A tyrosine on a helix, with a histidine beside it and a sheet of strands nearby, marks this site on the ribonuclease P protein component from Eubacteriales. The binder is a nanobody, numbered sequentially rather than by an antibody scheme. All structures and outcomes here are computed, and none has been checked by experiment.

Target: MAKTFSLKKANRLRKNRDFQIVYHRGRSQGSPLMALIARKSRYGYRVGFTCGKKVGNSVTRNRARRLMKENFRLMQGRIVGNWDMVFVGRAPIRDADFKAVGQSMEKLLLKAGIFK

Starting nanobody: QVQLAESGGGLVQAGGSLRLSCAASGRTSSLYWMGWFRQAPGKERDFVAGISLLIDKPYYADSVKGRFTITRDNYKNTLYLQMDSLKPEDTAVYYCKGAEMLPGGSGTRHVWGQGTLVTVSS

Modelled complex:
Amino acid sequence: MAKTFSLKKANRLRKNRDFQIVYHRGRSQGSPLMALIARKSRYGYRVGFTCGKKVGNSVTRNRARRLMKENFRLMQGRIVGNWDMVFVGRAPIRDADFKAVGQSMEKLLLKAGIFK
Amino acid sequence: QVQLAESGGGLVQAGGSLRLSCAASGRTSSLYWMGWFRQAPGKERDFVAGISLLIDKPYYADSVKGRFTITRDNYKNTLYLQMDSLKPEDTAVYYCKGAEMLPGGSGTRHVWGQGTLVTVSS
Repeated sequence: MAKTFSLKKANRLRKNRDFQIVYHRGRSQGSPLMALIARKSRYGYRVGFTCGKKVGNSVTRNRARRLMKENFRLMQGRIVGNWDMVFVGRAPIRDADFKAVGQSMEKLLLKAGIFK
Repeated sequence: QVQLAESGGGLVQAGGSLRLSCAASGRTSSLYWMGWFRQAPGKERDFVAGISLLIDKPYYADSVKGRFTITRDNYKNTLYLQMDSLKPEDTAVYYCKGAEMLPGGSGTRHVWGQGTLVTVSS
């Protein structure tokens, strides 16, 4: 993928503490494949990807996270404002392809007011 | 909507233990996060421990890590905080907080319990 679409380390939520802050202070948007929890942040945007236990084993969960990460990476240029975001894959994501994940993600970001 | 009710607070000597409970009622299937906060007199509410109900992953404030354990009983819709090795600085009103997804999956309602007092004497 081109350098301009990379998801930089600075734009990643990595610490459990940061995920928990998003969970208890953010607002949610839900869909069958995934949920988005987001809160306003001070500088730029950060995103994290995780899966519920019902998605499957570690191989299945890693695939789901990768599909979410790759879709976000390609659409991150459409973000308006400063946000901390967590995407949580739900059980049906196990059977979803790249396009379906992307369509669900786009809808959630529009509903959350993160995309315009 | 969800209601939260705390119980289990009381007076305990330093080094002792207490277990707090937070019973959730109402539309509990909409909860995606629960946690505990505490407020000492004249201070802001501080985070103590929380758990994502979507992935069952707990997290603890540094000040309580190793001493407190957060657990959940899915059948009773109850969150627990086991507090061991209690110190006088743990004295506070402890509050349960929940985050629930609104109907239609668009938005969040944050819910607080009424609080339960924990006093740790030296």

Each mutant carries swaps in the nanobody and is compared with the template, the best design so far.

## Positions 52 and 55

In CDR2, S52 touches the target's Y23, and I55 lies against its T50, C51 and G52. What do S52M and I55A do together?

Result: Predicted affinity rises sharply, and this mutant becomes the template. M52 reaches the target's V88 as well as Y23, while A55 only grazes T50 through K53. Methionine's longer, nonpolar chain may help, but this mutant cannot separate the swaps.

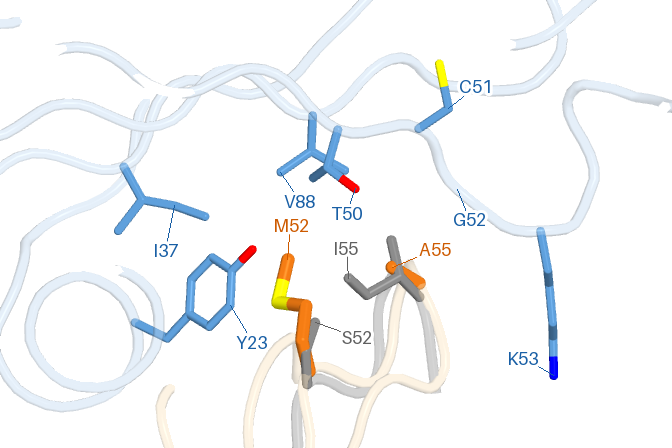
S52M and I55A near target Y23, V88 and T50 through K53, with old side chains gray, new ones orange and target residues blue. Only one of the repeated predictions is pictured each time, with dashes for its possible hydrogen bonds; only those that persist from model to model count as bonds in the text.

## Position 110

H110 in CDR3 touches the target's R25 and hydrogen-bonds to the backbone of H24 and G26. How does H110F fare?

Result: It outperforms the template in silico and replaces it. F110 rests against the target's H24, R25 and R27, and this broader packing apparently outweighs the lost hydrogen bonds.

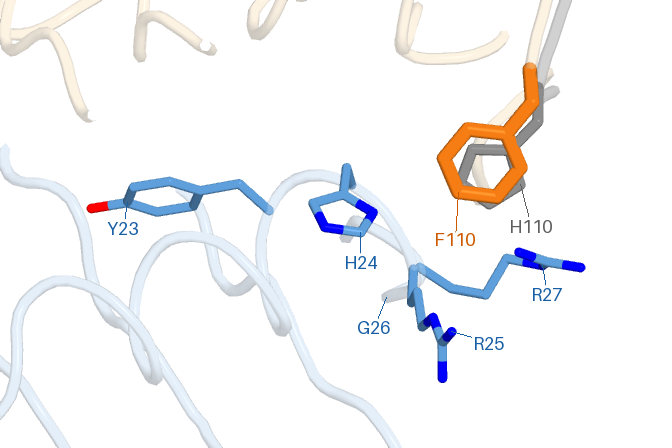
H110F beside target H24 through R27.

## Position 105

G105 in CDR3 shares a backbone hydrogen bond with the target's G30. What follows from G105T?

Result: Predicted affinity falls steeply. T105 touches G30, but the bond is gone. The loop may need glycine's small size or flexibility here.

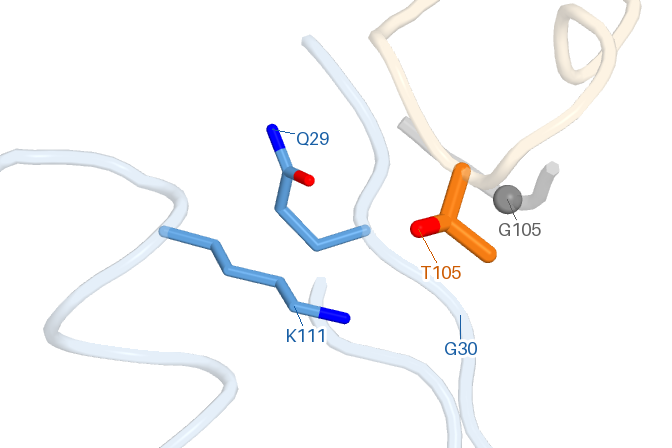
G105T near target Q29, G30 and K111.

## Positions 32 and 59

Y32 in CDR1 contacts the target's S28 and I37, while Y59 in CDR2 meets N16, R17 and Q20. What happens with Y32L and Y59L?

Result: The pair is inferior by the score. L32 trades S28 for Y23, L59 keeps the same partners, and neighboring contacts shift. Leucine may cover these surfaces less well than a ring, though either swap could be responsible.

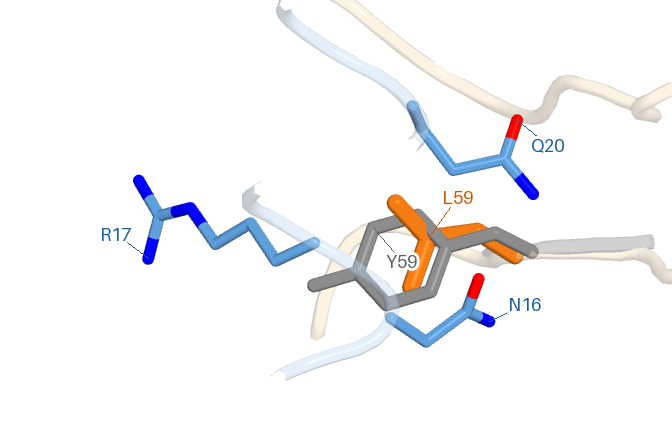
Y59L beside target N16, R17 and Q20.

## Position 33

W33 in CDR1 leans on the target's Y23 and H24 and hydrogen-bonds to Q20. What is the effect of W33D?

Result: The mutant underperforms badly in silico, with no reliable placement on the target. A small, charged group probably cannot replace a ring against these aromatic residues.

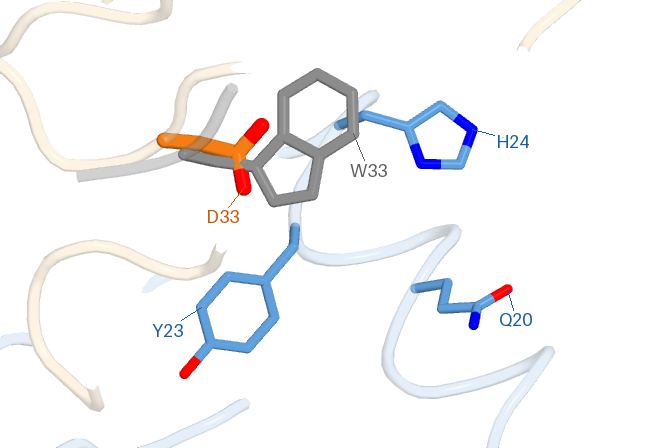
W33D with target Q20, Y23 and H24.

## Position 110 again

F110 lies across the target's H24, R25 and R27. How does F110N compare?

Result: It is far inferior by the score. N110 only brushes H24, suggesting that a short amide offers too little surface.

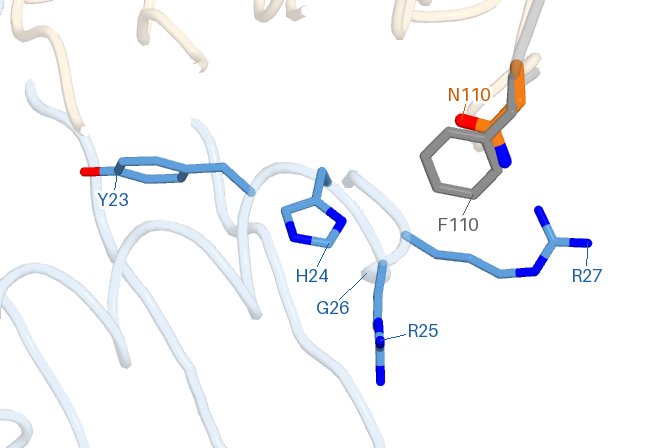
F110N near target H24 through R27.

## Threonine at 110

What if F110T places a branched side chain by those same target residues?

Result: Predicted affinity drops heavily. T110 makes no lasting contact, and the binder's F47 loses the target's H24. As with asparagine, the likely problem is reach.

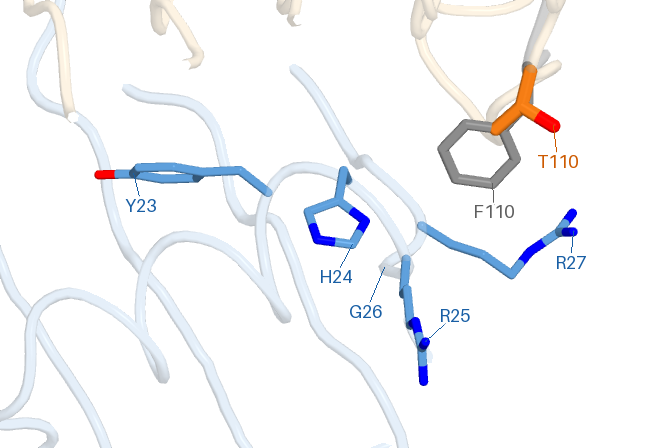
F110T near target H24 through R27.

## Position 33 again

W33 still contacts the target's Q20, Y23 and H24. What does W33F change?

Result: This mutant is superior by the score and becomes the template. F33 keeps Y23 and H24 but gives up the Q20 hydrogen bond. The binder's F47 shifts from H24 to Q20, its Y59 leaves R17 and gains F19 and Y23, and its D56 loses a salt bridge to K53. The smaller ring may let neighbors settle against the helix.

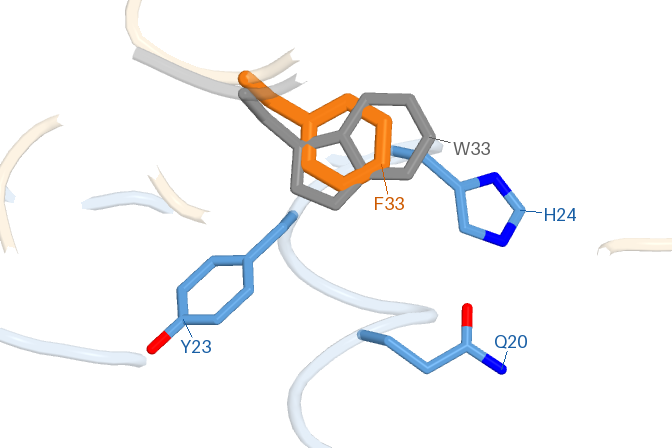
W33F against target Q20, Y23 and H24.

## Position 54

L54 in CDR2 touches the target's V88. How does L54M perform?

Result: Predicted affinity is essentially unchanged, so L54 stays. M54 keeps V88 and adds contact with the target's R90 and a backbone hydrogen bond to K53. These additions do not explain the tie.

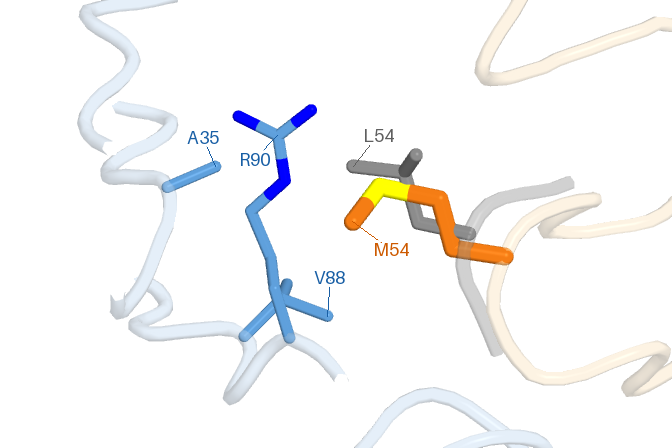
L54M near target A35, V88 and R90.

## Position 59

Y59 now spans the target's N16, F19, Q20 and Y23. What comes of Y59H?

Result: It underperforms in silico. H59 misses F19, although the binder's F47 regains H24. A smaller, more polar ring seems to cover the helix less well.

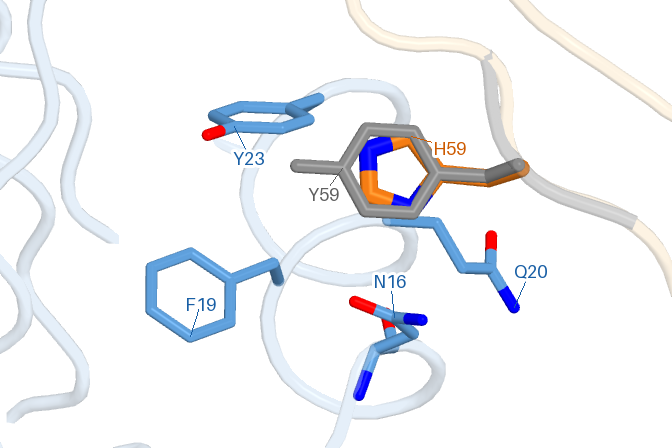
Y59H along target N16, F19, Q20 and Y23.

## Position 106

S106 in CDR3 hydrogen-bonds to the target's Q29. What does S106P do?

Result: Predicted affinity falls a long way. P106 touches Q29 without bonding, and the binder's G105 loses its backbone bond to G30. Proline lacks a hydroxyl and constrains the backbone, which probably disturbs the loop's pairing with the strand.

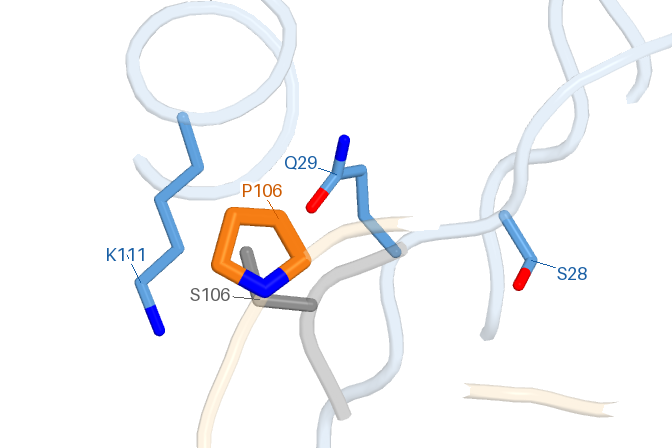
S106P near target S28, Q29 and K111.

## Position 59 again

With Y59 on the target's N16, F19, Q20 and Y23, how does Y59N fare?

Result: By the score, it is much inferior. N59 hydrogen-bonds to N16 and touches Q20 but loses both aromatic partners. Even the return of the binder's D56 salt bridge to K53 apparently cannot offset the missing ring.

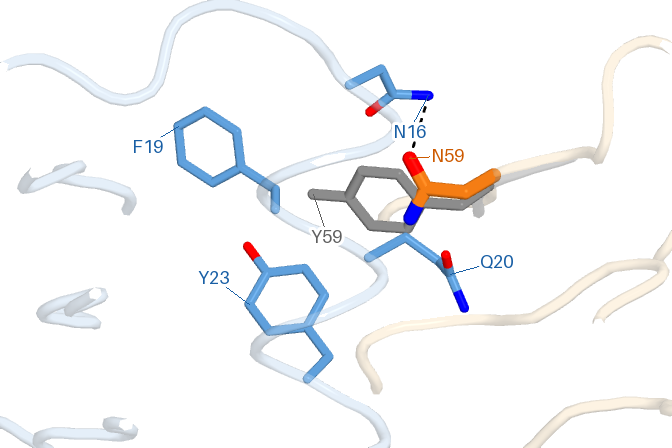
Y59N along target N16, F19, Q20 and Y23.

## Position 55

A55 only skims the target's T50, C51 and G52. What happens when A55I restores the starting residue?

Result: Predicted affinity rises, giving a new template. I55 sits against all three, presumably filling space that alanine leaves, though the binder's M52 loses V88. This suggests that S52M drove the first mutant's gain.

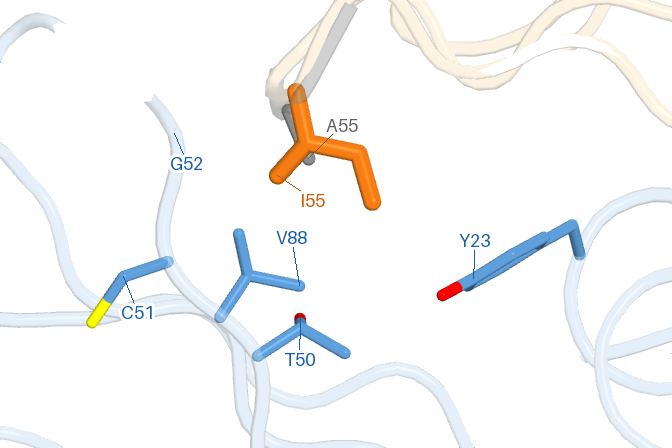
A55I beside target T50, C51 and G52.

## Position 99

A99 in CDR3 makes glancing contact with the target's Y23. What is the effect of A99E?

Result: The mutant is far inferior by the score and has no dependable pose. Glutamate may crowd the site or bury an unpaired charge.

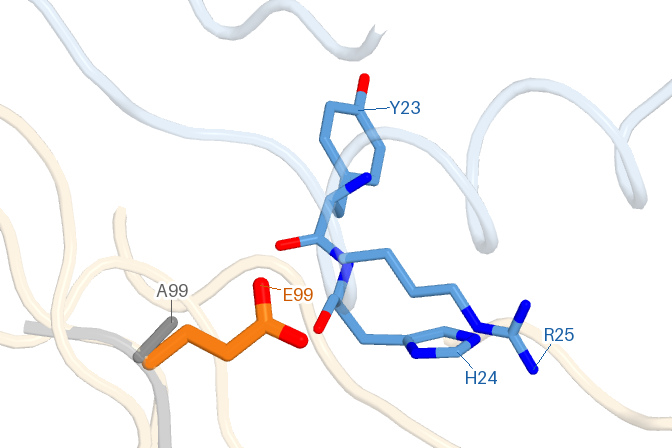
A99E laid onto the earlier design's pose, near target Y23, H24 and R25.

## Position 55 again

I55 covers the target's T50, C51 and G52. How does I55Y compare?

Result: It underperforms by a wide margin in silico. Y55 keeps those partners, adds the target's V88 and Y23, and hydrogen-bonds to the latter. The contacts do not account for the loss, though the ring may be too bulky.

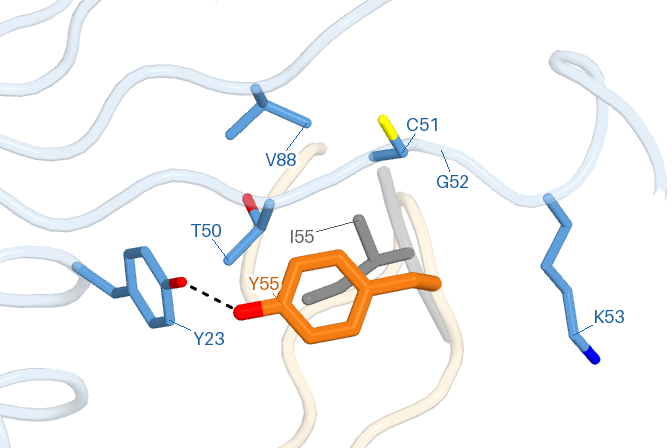
I55Y among target Y23, T50 through K53 and V88.

## Positions 33 and 105

F33 rests on the target's Y23 and H24, and G105 bonds to the G30 backbone. What do F33W and G105D do together?

Result: Predicted affinity falls sharply. W33 recovers its Q20 bond, while the binder's Y59 loses F19 and Y23. D105 touches G30 and keeps the backbone bond. Earlier mutants suggest that both restoring tryptophan and replacing glycine could cost something, but their shares are unknown.

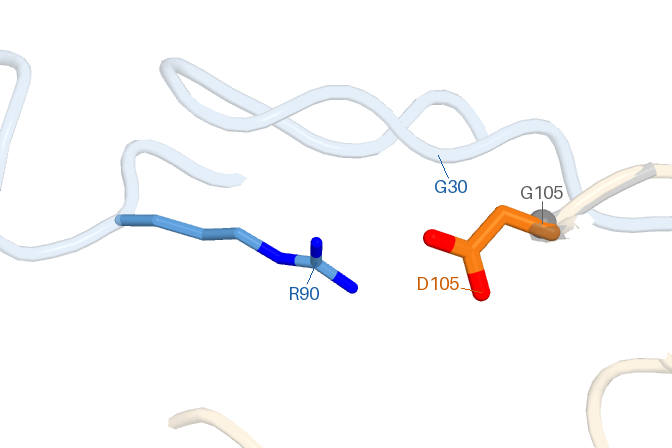
G105D near target G30 and R90.

## What the target favors

The best design carries W33F, S52M and H110F, with position 55 back at isoleucine. It is far superior to the start by the score, and its interface is predicted with confidence.

Final nanobody: QVQLAESGGGLVQAGGSLRLSCAASGRTSSLYFMGWFRQAPGKERDFVAGIMLLIDKPYYADSVKGRFTITRDNYKNTLYLQMDSLKPEDTAVYYCKGAEMLPGGSGTRFVWGQGTLVTVSS

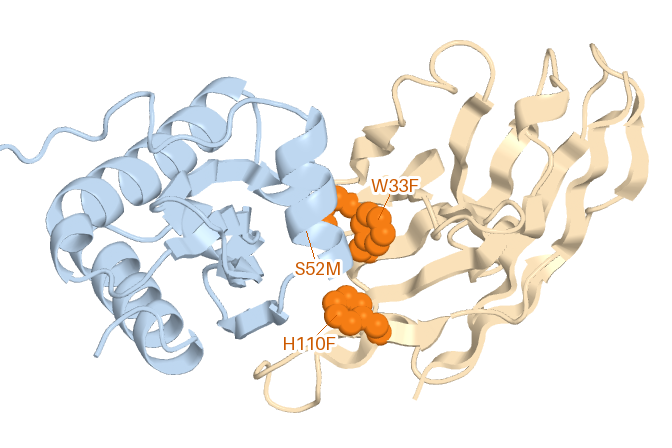
The final complex, with the target pale blue, the binder pale orange and side chains that differ from the start as orange spheres.

The predictions favor aromatic packing along the target's helix: binder F33 on Y23 and H24, Y59 across N16, F19, Q20 and Y23, and F110 on H24, R25 and R27. They favor medium-sized nonpolar side chains in CDR2, with isoleucine at 55, leucine or methionine at 54, and probably methionine at 52. In CDR3, they favor keeping G105 and S106, part of a stretch that hydrogen-bonds along the target's S28 to G30 strand.

The modelled results argue against acidic residues at 33 and 99, small polar ones at 59 and 110, tyrosine at 55, threonine at 105 and proline at 106. At this site, well-fitted packing generally seems to count for more than an extra side-chain hydrogen bond.